# Nanobody substitutions against a Cystobacterineae carrier domain-containing protein

Target sequence: MELNERIGKALRAAGMEDVPRSTSEPLAAYGMDSLLMVLSVAALEKEFSLRISGHEFSESSFESLDTLARWLRRLGAT

Starting nanobody (VHH): QVQLQESGGGLVQAGGSLRLSCVASGRTISDDVMVWFRQAPGKERKFVAAIMGSKTRYAESVKGRFTISRDNAKNTVHLQMNSLKPEDTAVYYCHSIDLETWGTYWGKGTQVTVSS

Predicted structure:
């Protein structure tokens, strides 16, 4: 499963009903806020078998699917 | 030692209402993200609702019917469940996320059974 597809799955599980198709679109337009970010971290940890500490979390990583994918690759997601 | 204790579950007919409570001890939860999950028999645990400060979020299947709220004076989070359907039958779990440590805590669950 492609990385962006797995990210989308995790975001839907966290409660983002309408995940953007374009990877550069702002996630804020699709309901990303601080609460959904927290829920999304938990869902991403489960999807990628990662342990994400609060100090690794950055709000800028959640701007788009592109930024989120880059951040997750730096954390070891494939 | 942090503990979350759910209560308020039970048997109710379709169309009825229940109010779940989750009381925390061992830490103050006013700054936590508090979440309700549910798990139907043979299924994965699924997100229901969450609250952080004044922000709330709901699963689509419960929007307009369920309301999450917090009473910080009592260190308690609630789930008001209206217009219940048989598909809402599940064990409901309270979950907290400590935003300073990212530690998480789970309650033991309370059974909700909605008969048709």
């Amino acid at each position: 499963m492609e990385l962006n597809e797995r990210i989308g799955k995790a975001l839907r599980a966290a409660g983002m009903e309408d995940v953007p198709r374009s990877t550069s679109e702002p996630l804020a337009a699709y309901g990303m806020d601080s609460l959904l970010m927290v829920l999304s971290v938990a869902a991403l940890e489960k999807e990628f078998s990662l342990r994400i500490s609060g100090h690794e979390f950055s709000e800028s990583s959640f701007e788009s699917l592109d930024t989120l994918a880059r951040w997750l690759r730096r954390l070891g997601a494939t | 030692q942090v503990q979350l204790q759910e209560s308020g579950g039970g048997l109710v007919q379709a169309g009825g209402s229940l109010r779940l409570s989750c009381v925390a001890s061992g830490r103050t939860i006013s700054d936590d993200v508090m979440v309700w999950f549910r798990q139907a028999p043979g299924k994965e645990r699924k997100f229901v609702a969450a609250i952080m400060g004044s922000k709330t979020r709901y699963a689509e299947s419960v929007k307009g019917r369920f309301t999450i709220s917090r009473d910080n004076a009592k260190n308690t989070v609630h789930l008001q469940m209206n217009s219940l359907k048989p598909e809402d039958t599940a064990v409901y779990y309270c979950h907290s996320i400590d935003l300073e440590t990212w530690g998480t805590y789970w309650g033991k669950g309370t059974q909700v059974t909605v008969s048709s």

The site on this carrier domain-containing protein centred on a helix bearing Ser34, Leu35, Leu36, Val38, Leu39 and Val41. Every structure and binding outcome described here was computed, not measured. Numbering is sequential along each chain.

At the start, binder Val33 (CDR1), Phe47 (framework), Ala50 and Met52 (CDR2), and Ile97 and Leu99 (CDR3) covered this largely hydrophobic helix. Binder Trp102 (CDR3) lay against target Val38, Val41, Gly54 and Phe57. In CDR2, Lys55 hydrogen-bonded to target Ser34, and Arg57 to the backbone of target Gly15 and Gly31. Each candidate carried substitutions in the binder and was compared with the parent sequence, the best design at that point.

## 1. Ala50Asn + Arg57Pro

Under Ala50Asn + Arg57Pro, interaction with the target was predicted to be disfavoured. Ala50 had touched target Leu35 and Leu39, but the candidate had no reliable pose. Asparagine brought a polar group to a hydrophobic spot, and proline could not donate arginine's hydrogen bonds, so either might have been responsible.

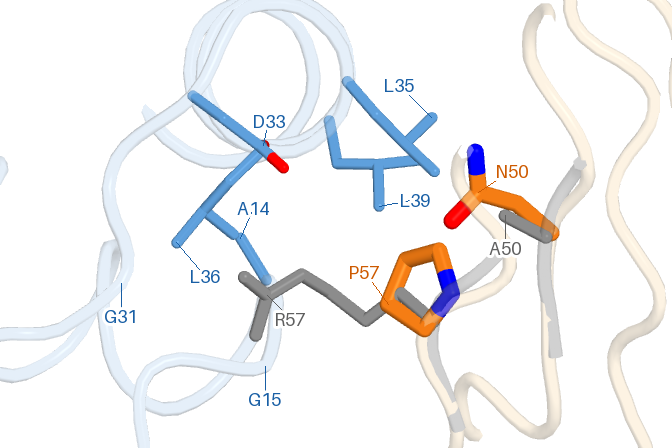
Ala50Asn + Arg57Pro on the parent's pose, with old side chains gray, new ones orange, and target residues, including Gly15, Gly31, Leu35 and Leu39, blue. Only one of the repeated predictions is pictured each time, with dashes for its possible hydrogen bonds; the text follows the consensus of the predictions, so the two can differ.

## 2. Thr56Met

Taken alone, Thr56Met was expected to bind less tightly than the parent sequence. Thr56 in CDR2 had only grazed target Leu35, yet the methionine variant could not be placed with confidence. So marginal a contact did not explain the result.

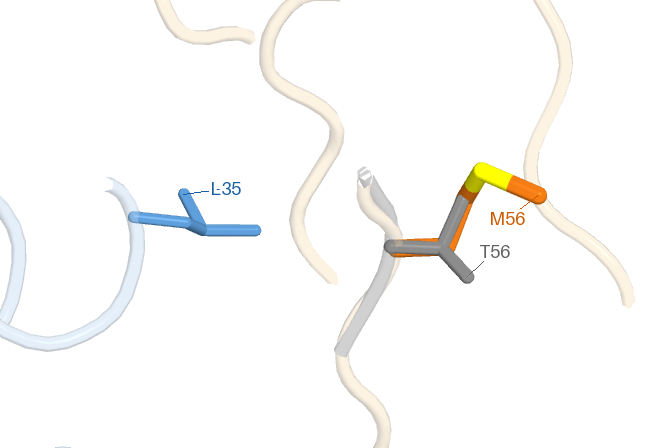
Thr56Met on the parent's pose, beside target Leu35.

## 3. Met52Leu + Trp102Tyr

The short version for Met52Leu + Trp102Tyr: binding was predicted to be worse. Met52 had rested on target Ser34 and Leu35, while Trp102 reached from target Val38 to Phe57. No dependable pose emerged. Branched leucine or the smaller, more polar tyrosine may have fitted less well.

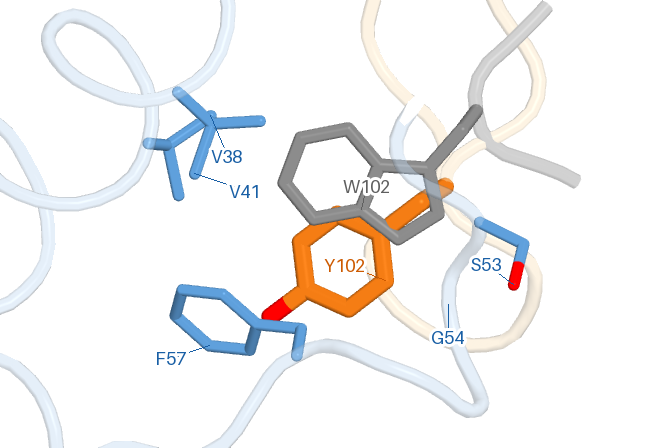
Trp102Tyr with target Val38, Val41, Gly54 and Phe57.

## 4. Gly103Arg + Thr104Gln

Mutant Gly103Arg + Thr104Gln: predicted target binding was enhanced. Neither CDR3 position had held a lasting contact. Arg103 still made none, but Gln104 hydrogen-bonded to target Glu45, plausibly because its amide reached farther than threonine's hydroxyl. Neither substitution was tested alone, and both entered the parent sequence.

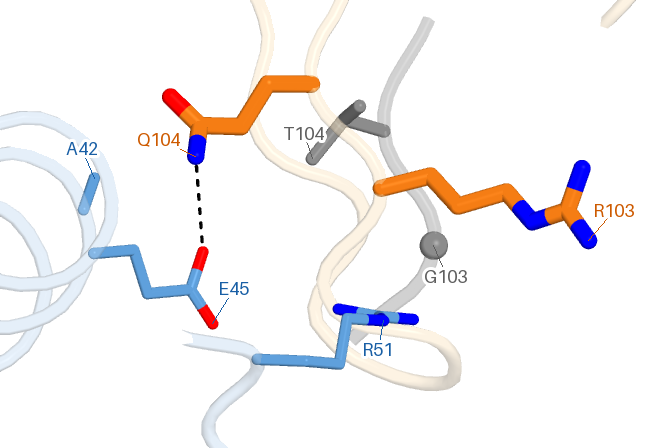
Gly103Arg + Thr104Gln with target Ala42, Glu45 and Arg51.

## 5. Ile97Leu

With Ile97Leu in place, the binder underperformed the parent sequence in the predictions. Leucine kept the contact with target Val38. Elsewhere, binder Val35 lost target Leu39, Trp102 lost target Phe57, and Gln104 lost its hydrogen bond to target Glu45. Moving the side chain's branch point apparently unsettled the surrounding fit.

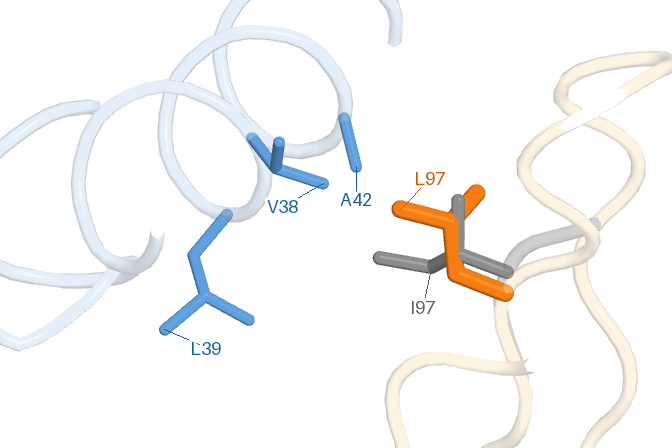
Ile97Leu with target Val38, Leu39 and Ala42.

## 6. Arg57Asn + Trp102Met

Under Arg57Asn + Trp102Met, the modelled interaction was strongly disfavoured, and no convincing pose remained. Asparagine was probably too short to bridge target Gly15 and Gly31 as arginine had, while methionine lacked the broad ring that had covered target Val41 and Phe57.

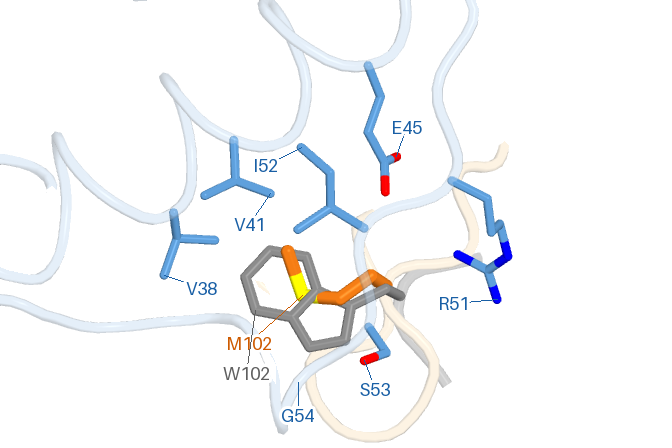
Trp102Met on the parent's pose, near target Val38, Val41 and Gly54.

## 7. Arg103Lys

Taken alone, Arg103Lys was expected to bind about as tightly as the parent sequence. Neither residue engaged the target steadily, and both were positively charged, consistent with a neutral exchange. Arg103 was retained.

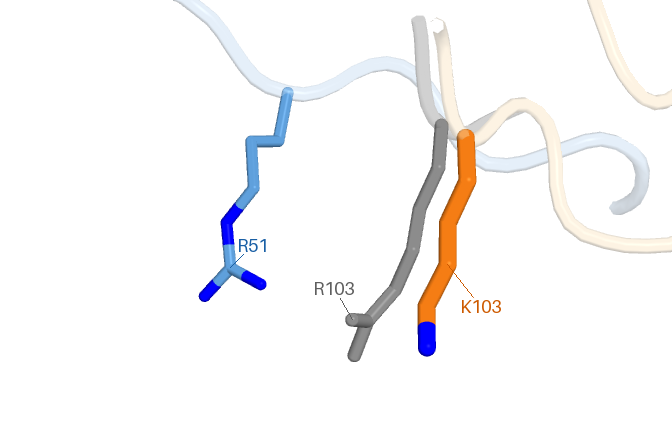
Arg103Lys with target Arg51.

## 8. Val33Leu + Ala50Tyr

The short version for Val33Leu + Ala50Tyr: binding was expected to be much worse. Val33 had met target Leu35 and Val38, and Ala50 target Leu35 and Leu39. Enlarging both left no trustworthy pose, possibly because the added bulk held the helix away.

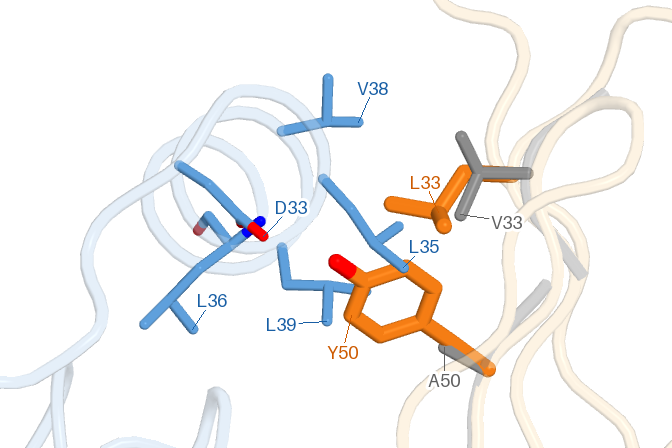
Val33Leu + Ala50Tyr on the parent's pose, near target Leu35, Val38 and Leu39.

## 9. Ala50Leu

Mutant Ala50Leu: computed target binding was greatly diminished. Alanine's methyl group had sat against target Leu35 and Leu39, whereas the leucine variant found no reliable placement. Since leucine is also hydrophobic, this single substitution pointed to a size limit.

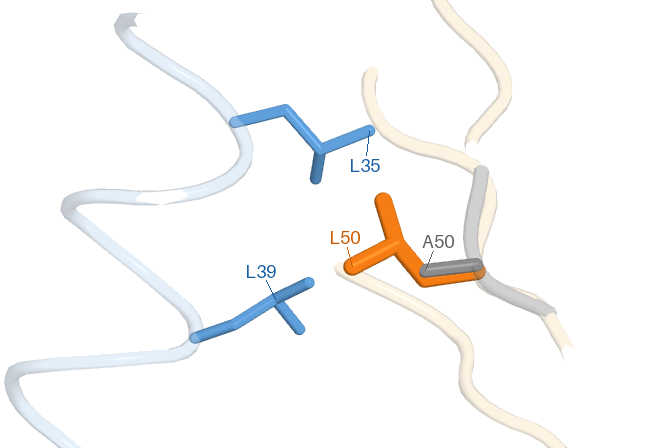
Ala50Leu on the parent's pose, beside target Leu35 and Leu39.

## 10. Val35Tyr + Thr101Ile

With Val35Tyr + Thr101Ile in place, the binder was predicted to fall far short of the parent sequence. Binder Val35 in CDR1 had touched target Leu39, while Thr101 in CDR3 had no persistent partner. The candidate's pose was uncertain. Crowding by tyrosine seemed plausible, although an effect of isoleucine could not be excluded.

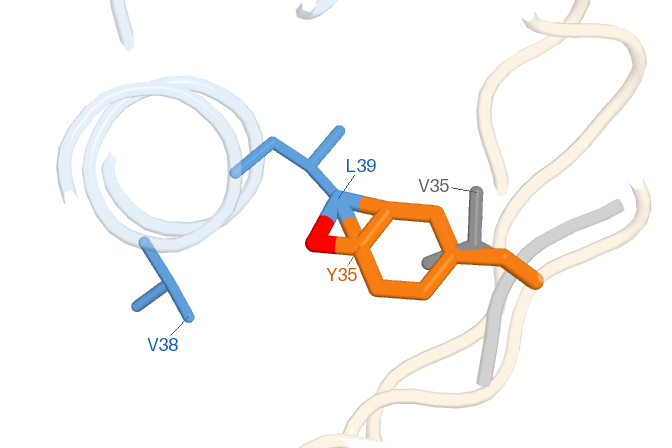
Val35Tyr with target Val38 and Leu39.

## 11. Trp102Thr + Gln104Ile

Under Trp102Thr + Gln104Ile, interaction was predicted to be disfavoured. Thr102 traded tryptophan's broad packing for a hydrogen bond to the backbone of target Ile52. Ile104 touched target Ala42 but could not hydrogen-bond to target Glu45. The new contacts apparently did not repay those lost.

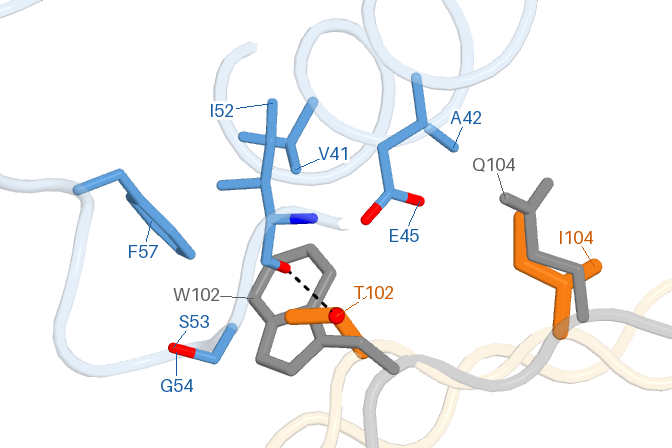
Trp102Thr + Gln104Ile with target Val41, Ala42, Glu45, Ile52 and Phe57.

## 12. Thr56Ala + Arg57Ile

Taken as a pair, Thr56Ala + Arg57Ile was expected to bind far less tightly than the parent sequence. The pose changed, and position 56 brushed target Gly54 instead of Leu35. Arg57 had engaged target Gly15, Gly31 and Leu36, whereas Ile57 lay on target Val41 and Phe57. This suggested, without isolating it, a role for arginine in orienting the binder.

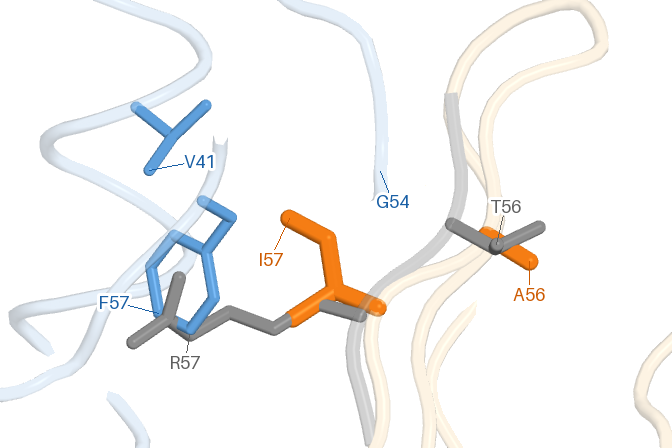
Thr56Ala + Arg57Ile near target Val41, Gly54 and Phe57, with the parent overlaid on the candidate's pose.

## 13. Ala50Arg + Trp102Tyr

The short version for Ala50Arg + Trp102Tyr: binding was predicted to be much weaker. No credible pose was found. Arginine put bulk and charge where alanine had met target Leu35 and Leu39, and tyrosine presumably offered less surface to target Val41 and Phe57. Both could have contributed.

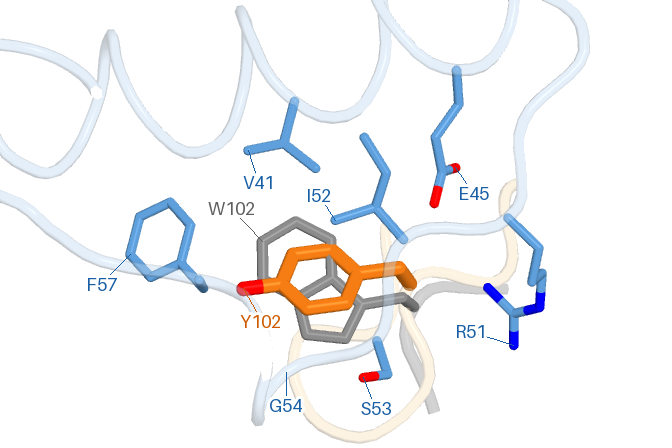
Trp102Tyr on the parent's pose, near target Val41, Gly54 and Phe57.

## 14. Val35Leu

Mutant Val35Leu: modelled target binding was diminished. Although larger, leucine only skimmed target Leu39, against which valine had packed. Binder Ala50 also lost target Leu35, and Arg57 lost its hydrogen bond to target Gly15. The extra volume may have nudged the surfaces out of register.

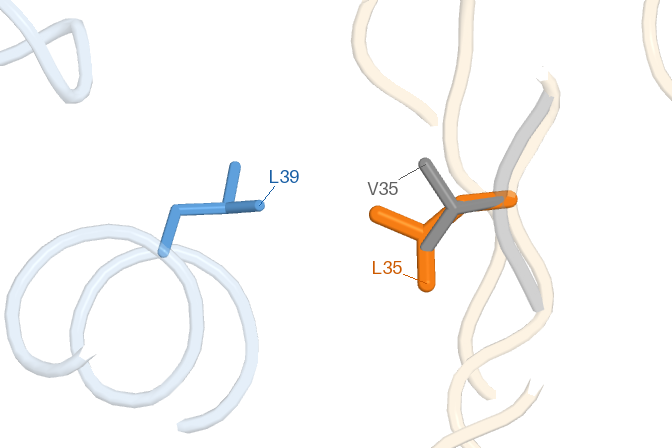
Val35Leu beside target Leu39, with the parent overlaid on the candidate's pose.

## 15. Val35Ala

With Val35Ala in place, the binder was predicted to outperform the parent sequence by a wide margin. Alanine itself scarcely reached target Leu39, but binder Val33 and Ile97 both gained contact with that residue. Removing bulk probably let the helix settle against them, consistent with the poorer results for larger residues here. Val35Ala was carried forward.

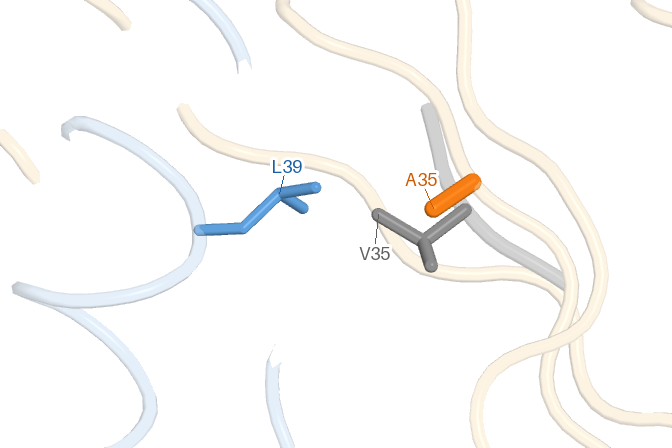
Val35Ala with target Leu39.

## 16. Trp102Phe + Gln104Asn

Under Trp102Phe + Gln104Asn, the computed interaction was favoured. Phe102 kept target Val41, Gly54 and Phe57 but gave up Val38. Gln104 had touched target Ala42 and hydrogen-bonded to Glu45, and the shorter Asn104 only grazed them. Binder Ile97 lost target Ala42, while Thr101 gained a backbone hydrogen bond to target Arg51. The smaller residues may have let CDR3 reseat while keeping a nonpolar ring on the target. Neither could be credited alone, and both were kept.

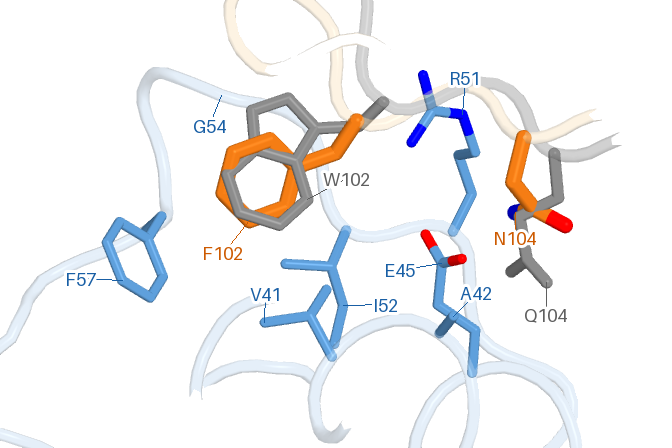
Trp102Phe + Gln104Asn with target Val41, Ala42, Glu45, Arg51, Gly54 and Phe57.

## Final design

The best design combined Val35Ala + Trp102Phe + Gly103Arg + Thr104Asn. It was predicted to bind far better than the start, with a confidently modelled interface.

Final sequence: QVQLQESGGGLVQAGGSLRLSCVASGRTISDDVMAWFRQAPGKERKFVAAIMGSKTRYAESVKGRFTISRDNAKNTVHLQMNSLKPEDTAVYYCHSIDLETFRNYWGKGTQVTVSS

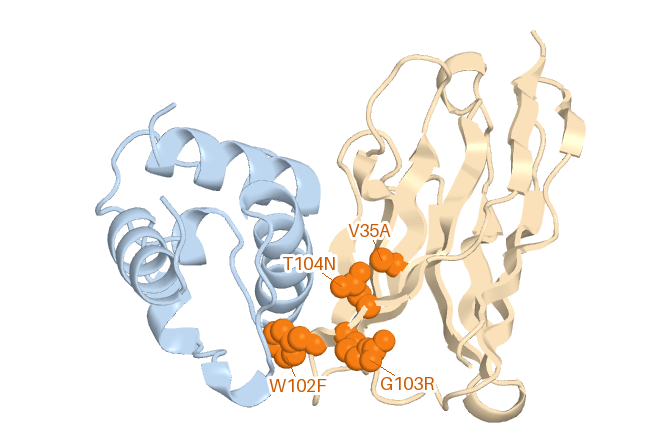
The final complex, with the target pale blue, the binder pale orange and side chains that differ from the start as orange spheres.

## What this target wants from a binder

The predictions favoured a close hydrophobic fit around target Leu35, Val38 and Leu39, supplied by binder Val33, Phe47, Ala50, Met52, Ile97 and Leu99. Alanine did best of the residues tried at binder positions 35 and 50, and isoleucine was preferred to leucine at 97.

Around that core, the favoured design kept Arg57 hydrogen-bonded to the backbone of target Gly15 and Gly31, and Lys55 to target Ser34. It held a hydrophobic aromatic ring at 102 against target Val41, Gly54 and Phe57, alongside a backbone hydrogen bond between Thr101 and target Arg51. An amide at 104 accompanied predicted gains, although its bond to target Glu45 was dispensable, and 103 accepted arginine or lysine.

The predictions argued against bulk at binder positions 35 and 50 and against methionine at 56. They also disfavoured replacing Arg57 or putting tyrosine, methionine or threonine at 102, though that evidence came only from paired substitutions.